Shaping an antibody against an Lrp/AsnC ligand binding domain

A tyrosine sits on a helix of the target, its aromatic ring just ahead of a charged run of aspartate, arginine and glutamate. The target is an Lrp/AsnC ligand binding domain-containing protein from a Paracoccaceae bacterium, and the binder is an antibody Fv. Every structure and effect on binding here is a computational judgement, not a measurement.

Target: MHCVFVQFRCTPGRTYEVATAIYDREIVSELFSTSGEWDLIAKVYVPDGADIGHYLSENLFDVPGISRTLTTMTFKAF

Starting antibody: VH: QVQLQQSRAELARPGASVKMSCKASGYTSNNSAIQWVKQRPGQALEWIGYILMEFGVAKNNQKFKDKATLTADKSSSTAYMQLSSLTSDDSAVYYCARNNPPGSYWGQGTTLTVSS VL: DIVLTQSPAILSVTPGDSVSLSCRASQSVRNYFHWYQQRSHESPRLLITYAAYSMSGIPSRFSGNGSGTDFTLNINSVETEDFGMYFCQQTLNGIATFGGGTKLEIK

Predicted complex (target, then binder):
């Protein structure tokens, strides 16, 4: 599996609702609330051979209340 | 590695309540959903519900809404399930699990026997 | 409630055979569909998530396919360690249900 990080901006007042819906998808390894520009950050493992953008879009990004996302690809864990 | 250690086997009388525990240890256990599953001998798996450890939020199968209460203590990385008004139908093995990628981790199960 | 119907209930095979296990949902679950293995006296193990994606450490002889209502778990060249129960699960909208199971046993 390949590890990526996804940050979410949520509709104001809906962050807990969005966090619960993200957990319901069962693809997120870890999920944190954050301060600043983004409301949530998730650690997501994508299966080898899957198109990362399609996998996330199909299984994660259709959660109601998400206004923006930023996906950060990783290359190597140290 | 994540490990889920469940509490010991329970013997209870009809009408009583029991509270089982599931202690998560290893990397990043605090912000996972902990699932609870029932299995009677020789029977299929039944989903009871989950609890989000970080947020303390639970979602239950409607079948179990008056039977099972899911709670968590995130400071000790422990999830709890309380079963109330026990009957012989509650005799089963109860599993906790964390099914978040990259792995699937299951506790060893807690056997509950309800007998007169 | 979404009902999952597994078939067959029992599969009797010889090691080395290839088999397919079927699970049908009463309504579309899209790809929120998972396969579990449970050997005798063991906890369940997640094999395949989101219909087709193998979990870490799962042998390549296991593969899944399907979407919507009809799902299949394939086991190519069954090994002696593969005998046991197999359960399908759906998780659409965060409400999970399991199928009744297929027992894979030695012929």
């Amino acid at each position: 599996m390949h590890c990526v990080f996804v940050q979410f901006r949520c509709t104001p007042g809906r962050t807990y609702e969005v966090a619960t819906a993200i957990y319901d998808r069962e693809i997120v390894s870890e999920l944190f609330s954050t301060s600043g520009e983004w409301d949530l950050i998730a650690k997501v493992y994508v299966p080898d051979g899957a198109d990362i953008g399609h996998y996330l879009s199909e299984n994660l990004f259709d959660v109601p209340g998400i206004s923006r996302t930023l996906t950060t690809m990783t290359f190597k864990a140290f | 590695q994540v490990q889920l250690q469940q509490s010991r086997a329970e013997l209870a009388r009809p009408g009583a309540s029991v509270k089982m525990s599931c202690k998560a240890s290893g990397y990043t256990s605090n912000n996972s959903a902990i699932q609870w599953v029932k299995q009677r001998p020789g029977q299929a798996l039944e989903w009871i519900g989950y609890i989000l450890m970080e947020f303390g939020v639970a979602k239950n199968n409607q079948k179990f809404k008056d039977k099972a209460t899911l709670t968590a203590d995130k400071s000790s990385s422990t999830a709890y399930m309380q079963l109330s008004s026990l009957t012989s139908d509650d005799s089963a093995v109860y599993y906790c699990a964390r099914n978040n990628p990259p792995g699937s981790y299951w506790g060893q199960g807690t056997t509950l026997t309800v007998s007169s | 409630d979404i009902v999952l119907t597994q078939s067959p209930a029992i599969l009797s095979v010889t090691p080395g055979d290839s088999v397919s296990l079927s699970c049908r949902a009463s309504q579309s679950v899209r790809n929120y569909f998972h396969w579990y293995q449970q050997r005798s006296h063991e906890s369940p193990r997640l094999l395949i998530t989101y219909a087709a994606y193998s979990m870490s450490g799962i042998p390549s002889r296991f593969s899944g396919n399907g979407s919507g209502t009809d799902f299949t778990l394939n086991i190519n060249s069954v090994e002696t360690e593969d005998f046991g129960m197999y359960f399908c699960q759906q998780t659409l909208n965060g409400i999970a249900t399991f199928g009744g199971g297929t027992k894979l046993e030695i012929k």

Numbering runs sequentially along each chain. Antibody residues are marked heavy or light, and unmarked residues belong to the target. The starting design, which has no reliable modelled placement on the target, is the current lead as the rounds begin.

The predicted grip of the heavy Q35G variant neither tightens nor loosens. Glycine removes a polar side chain from CDR-H1 and makes no lasting target contact. The change is not kept.

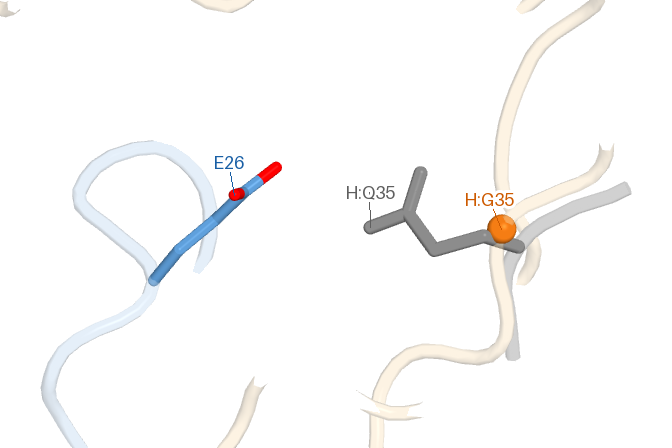
Heavy Q35G beside E26, with the old side chain gray, the new one orange and the target's residues blue, as in all close-ups. Only one of the repeated predictions is pictured each time, with dashes for its possible hydrogen bonds; the text counts only contacts that most of the models share.

Under heavy F55I + light Y50W, the interaction is predicted to be about the same. The tryptophan in CDR-L2 lies against R25, E26, I27 and N59, while the CDR-H2 isoleucine finds no steady partner. These contacts bring no clear gain, and neither change stays.

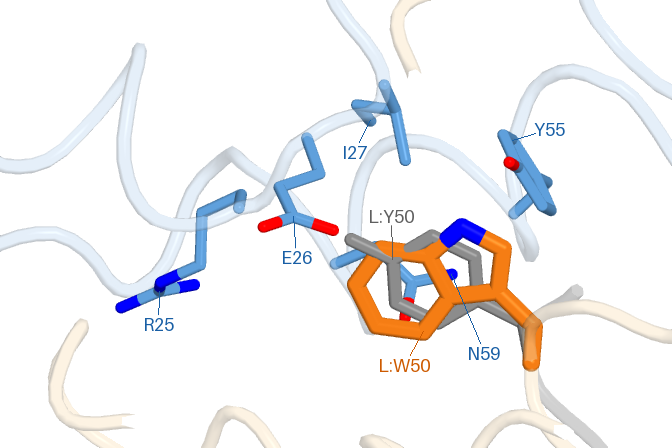
Light Y50W with R25, E26, I27, Y55 and N59.

The short version for heavy Y27L + R98P: likely worse binding. CDR-H1 loses an aromatic ring and CDR-H3 trades a positive charge for a rigid proline. The antibody remains unplaced, so contacts offer no explanation.

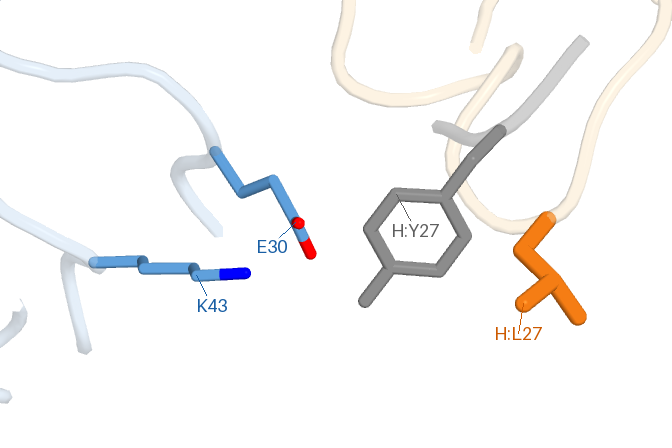
Heavy Y27L with E30 and K43.

The heavy F55L + K59V variant is a drop, predicted to bind worse. CDR-H2 gives up a ring and a charge for aliphatic side chains, and no dependable docking shows which matters.

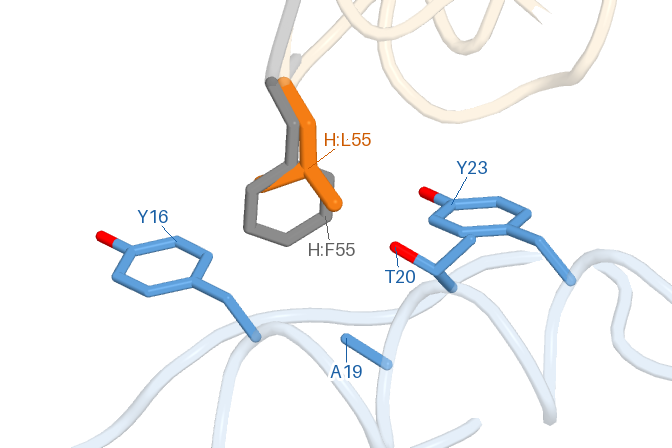
Heavy F55L with Y16, A19, T20 and Y23.

Model output for heavy S32E + L52F: impaired binding. An acid in CDR-H1 might be unwelcome near an already acidic surface, and the CDR-H2 ring adds bulk, but without a settled complex this is conjecture.

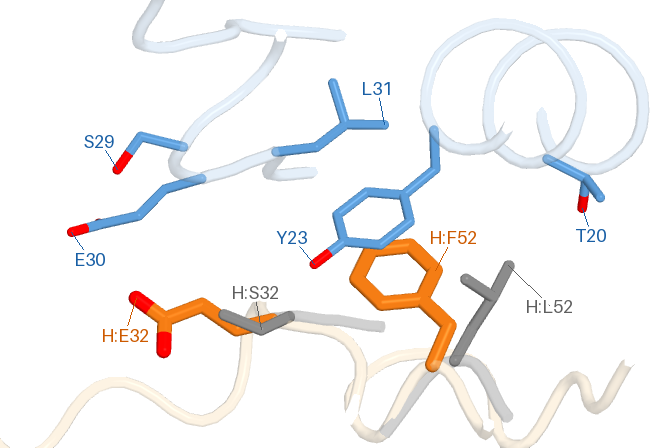
Heavy S32E + L52F with T20, Y23, S29, E30 and L31.

With heavy P101T + light N93I, the modelled grip loosens. Threonine relaxes a proline's constraint on CDR-H3, and isoleucine makes CDR-L3 more hydrophobic. The antibody still finds no definite seat.

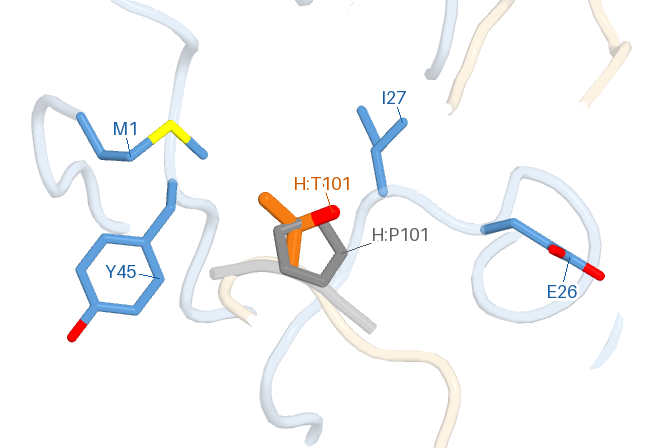
Heavy P101T with M1, E26, I27 and Y45.

Under heavy R98H + P101E, the interaction is predicted to be disfavoured. Both changes shift CDR-H3 toward negative charge, possibly a poor match for this target, though there are no trustworthy contacts to check.

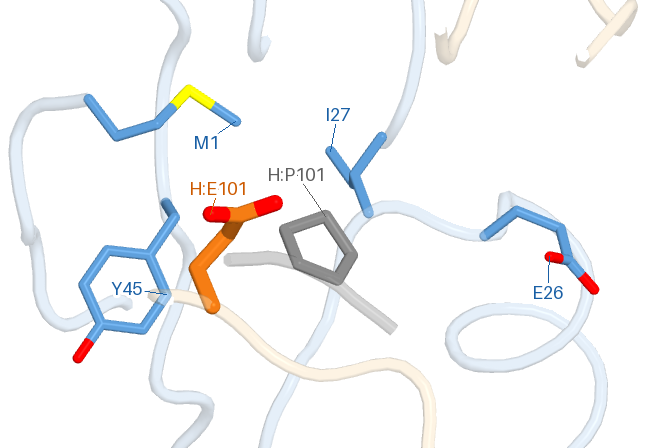
Heavy P101E with M1, E26, I27 and Y45.

For heavy L52K + P102A, the forecast is worse binding. A charge replaces a hydrophobic side chain in CDR-H2, and CDR-H3 loses a proline. Placement stays uncertain, and the starting design remains the current lead.

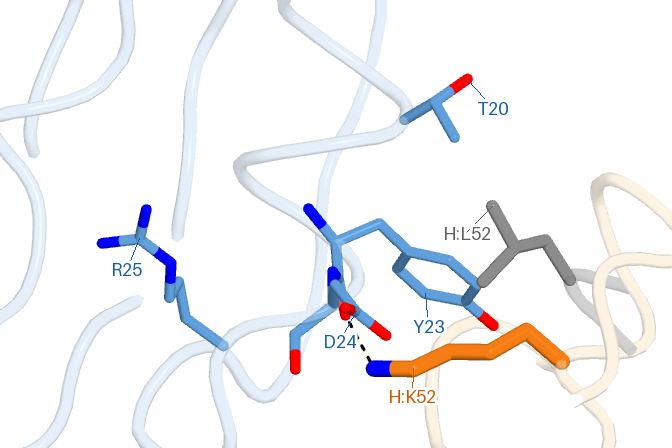
Heavy L52K with T20, Y23, D24 and R25.

The heavy Y50M + light Y32F variant is a keeper, predicted to bind far better, and becomes the current lead. The antibody now has a credible position. Light F32, in CDR-L1, rests against R25, whose long side chain suits an aromatic face. Heavy M50, in CDR-H2, only grazes D24 and E26. Losing two hydroxyls and gaining a flexible methionine may let the loops settle around this charged stretch, but neither change can claim the credit alone.

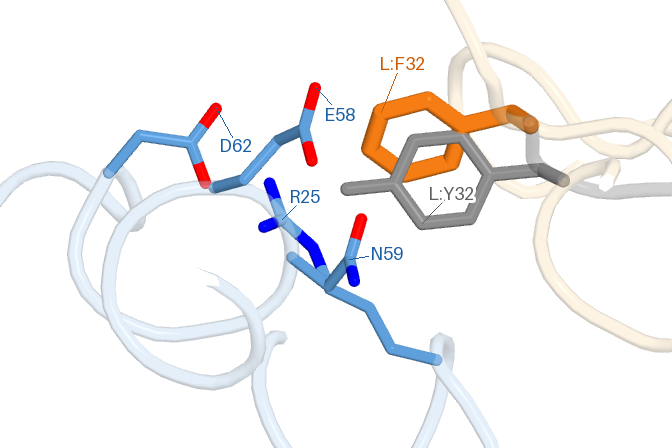
Light Y32F with R25, E58, N59 and D62.

Model output for heavy V57Y + light Y53T: severely impaired binding. In the current lead, light Y53 of CDR-L2 lies across P47, A50 and Y55, while heavy V57 of CDR-H2 just brushes Y16. The variant loses its defined placement. Threonine is probably too short to cover that hydrophobic patch, although the bulky new tyrosine could also interfere.

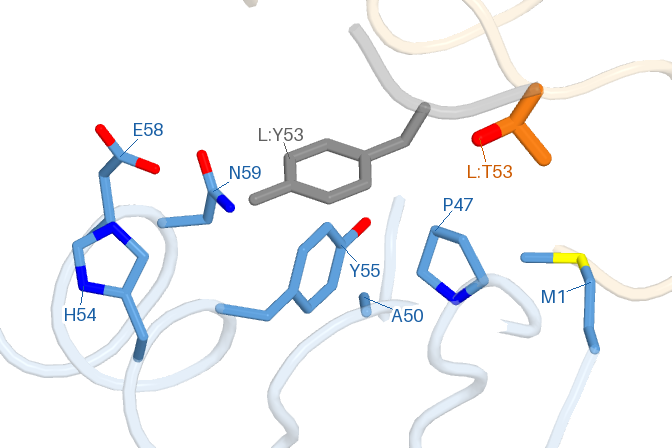
Light Y53T with M1, P47, A50, H54, Y55, E58 and N59.

The predicted grip of the light N31S + F32L variant loosens. Light N31 hydrogen-bonds to E58 and N59, whereas the shorter serine only skims E58. Leucine leaves R25 for N59. Nearby, light Y50 loses its hydrogen bond to the R25 backbone and takes over the Y55 contact from light Y53. The light chain seems to shift when these CDR-L1 anchors go.

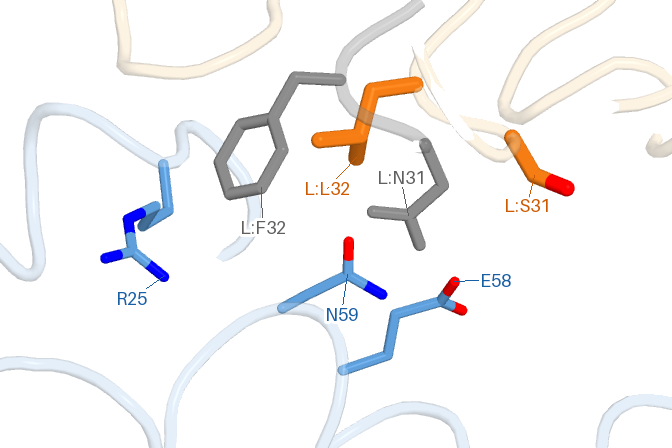
Light N31S + F32L with R25, E58 and N59.

Under heavy P101F + light Y53H, the interaction is predicted to be strongly disfavoured. Heavy P101 nestles against I27 and Y45, where phenylalanine may not fit, and histidine is a smaller, more polar cover for the patch under light Y53. The complex is no longer well defined, and either change could be responsible.

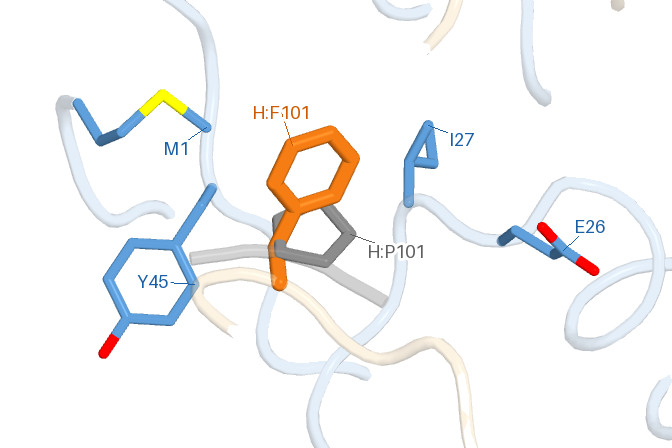
Heavy P101F with M1, E26, I27 and Y45.

The short version for light F32L + Y53A: likely much worse binding. The rings facing R25 and the P47, A50, Y55 patch both go, and so does any reliable docking. Light F32L left the antibody docked when paired with light N31S, which points toward light Y53 as the costlier loss, though it is never changed alone.

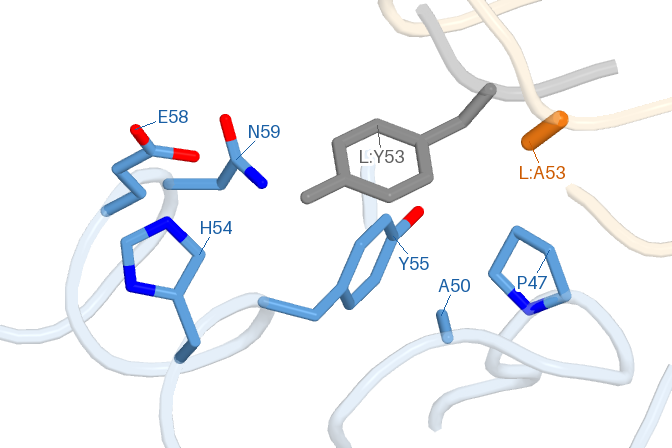
Light Y53A with P47, A50, H54, Y55, E58 and N59.

The heavy F55V + R98Q variant is one to drop, with weaker predicted binding. Heavy F55 spans Y16, A19 and T20, but valine reaches only Y16. Glutamine fails to replace the hydrogen bond from heavy R98 to the S29 backbone, and heavy N31 loses its backbone hydrogen bond to Y23. The cost cannot be divided between the two changes.

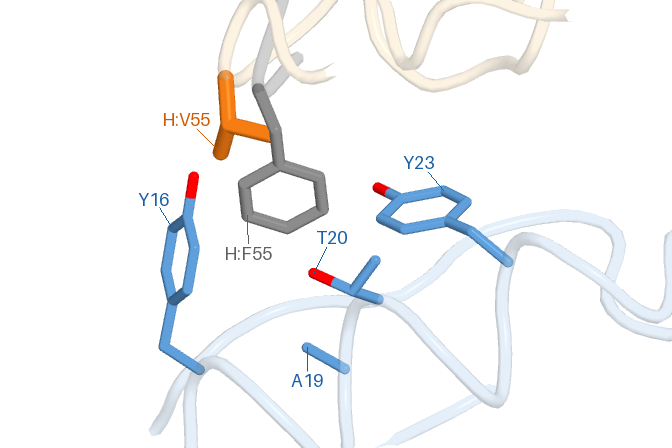
Heavy F55V with Y16, A19, T20 and Y23.

Model output for heavy N99L + light S56Q: impaired binding. Before and after, these positions make only glancing contact, with E26 and M1 respectively. The cause may be indirect: heavy N31 gains contact with L31, but heavy F55 leaves T20 and heavy P101 leaves Y45. The current lead stands.

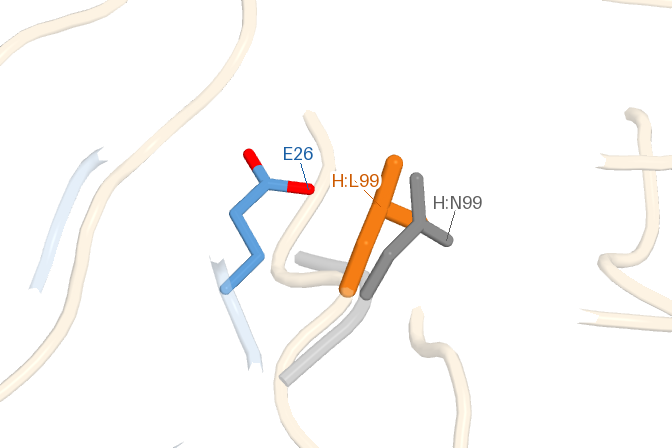
Heavy N99L with E26.

With heavy N31Q, the predicted grip tightens greatly, and this variant becomes the current lead. The CDR-H1 asparagine concentrates on Y23, leaning on it and hydrogen-bonding through both backbone and side chain. Glutamine, one carbon longer, keeps a hydrogen bond to Y23 while reaching a target strand, where it lies against E30 and bonds to the L31 backbone.

Its neighbours follow: heavy Y27 hydrogen-bonds to E30, heavy T28 contacts E30, and heavy P101 meets V28, although light N31 loses its bond to N59. The gain belongs to this single change, and the likely reason is an amide long enough to bridge helix and strand.

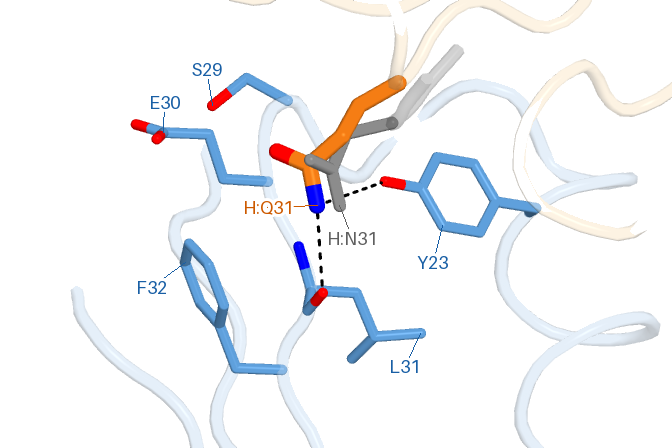
Heavy N31Q with Y23, S29, E30, L31 and F32.

Under heavy A33L + F55L, the interaction is predicted to be favoured, and both changes are kept. In CDR-H1, alanine only brushes Y23 and E26, while leucine sits against E26, plausibly along its nonpolar stem. Heavy L55 gives up the ring's contacts with Y16, A19, T20 and Y23 for a faint touch on T20, and heavy L52 also leaves T20. Meanwhile heavy P101 gains E26, and light N31 settles against E58 and recovers its bond to N59. A closer fit around E26 may outweigh the lost helix contacts, but the pair is not separated.

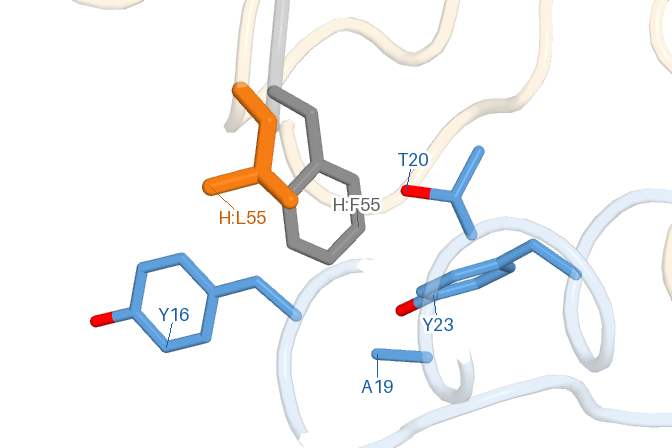
Heavy F55L with Y16, A19, T20 and Y23.

This design is the best overall, with a confidently modelled interface and far better predicted binding than the start. It carries heavy N31Q + A33L + Y50M + F55L and light Y32F.

Final antibody: VH: QVQLQQSRAELARPGASVKMSCKASGYTSNQSLIQWVKQRPGQALEWIGMILMELGVAKNNQKFKDKATLTADKSSSTAYMQLSSLTSDDSAVYYCARNNPPGSYWGQGTTLTVSS VL: DIVLTQSPAILSVTPGDSVSLSCRASQSVRNFFHWYQQRSHESPRLLITYAAYSMSGIPSRFSGNGSGTDFTLNINSVETEDFGMYFCQQTLNGIATFGGGTKLEIK

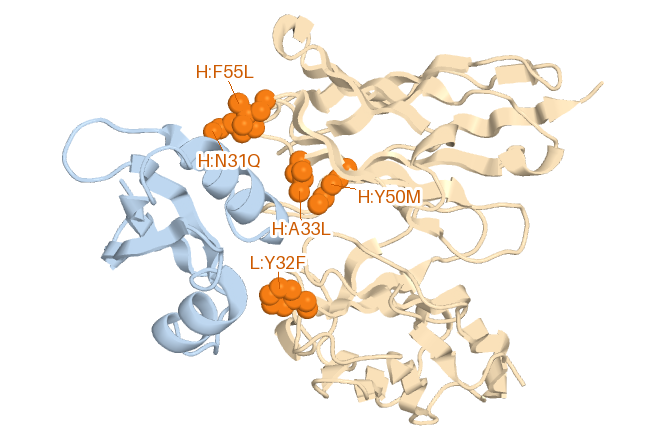
The final complex, with the target pale blue, the antibody pale orange and side chains that differ from the start as orange spheres.

The predictions favour a binder that surrounds the target from Y23 to L31. The best-isolated lesson is glutamine at heavy 31, linking Y23 to the strand, with heavy Y27 and T28 attending to E30. Heavy L33, M50 and L52 supply nonpolar contact with E26, D24 and Y23 respectively. Polar partners complete the fit: heavy Q35 bonds to E26, heavy N100 bonds to the V28 backbone, and heavy K59 forms a salt bridge with D24. The compact prolines at heavy 101 and 102 sit against Y45.

On the light chain, the predictions favour rings: F32 against R25, Y50 bonding to the R25 backbone beside I27 and N59, and Y53 over P47, A50 and Y55. Light N31 offers an amide to E58 and N59, and light R30 a positive charge to D62.

They argue against shrinking light 31, 32 or 53, replacing heavy R98 or either CDR-H3 proline, and adding acids to the heavy loops, although all these warnings come from paired changes. A ring at heavy 55 appears dispensable, at least alongside leucine at heavy 33.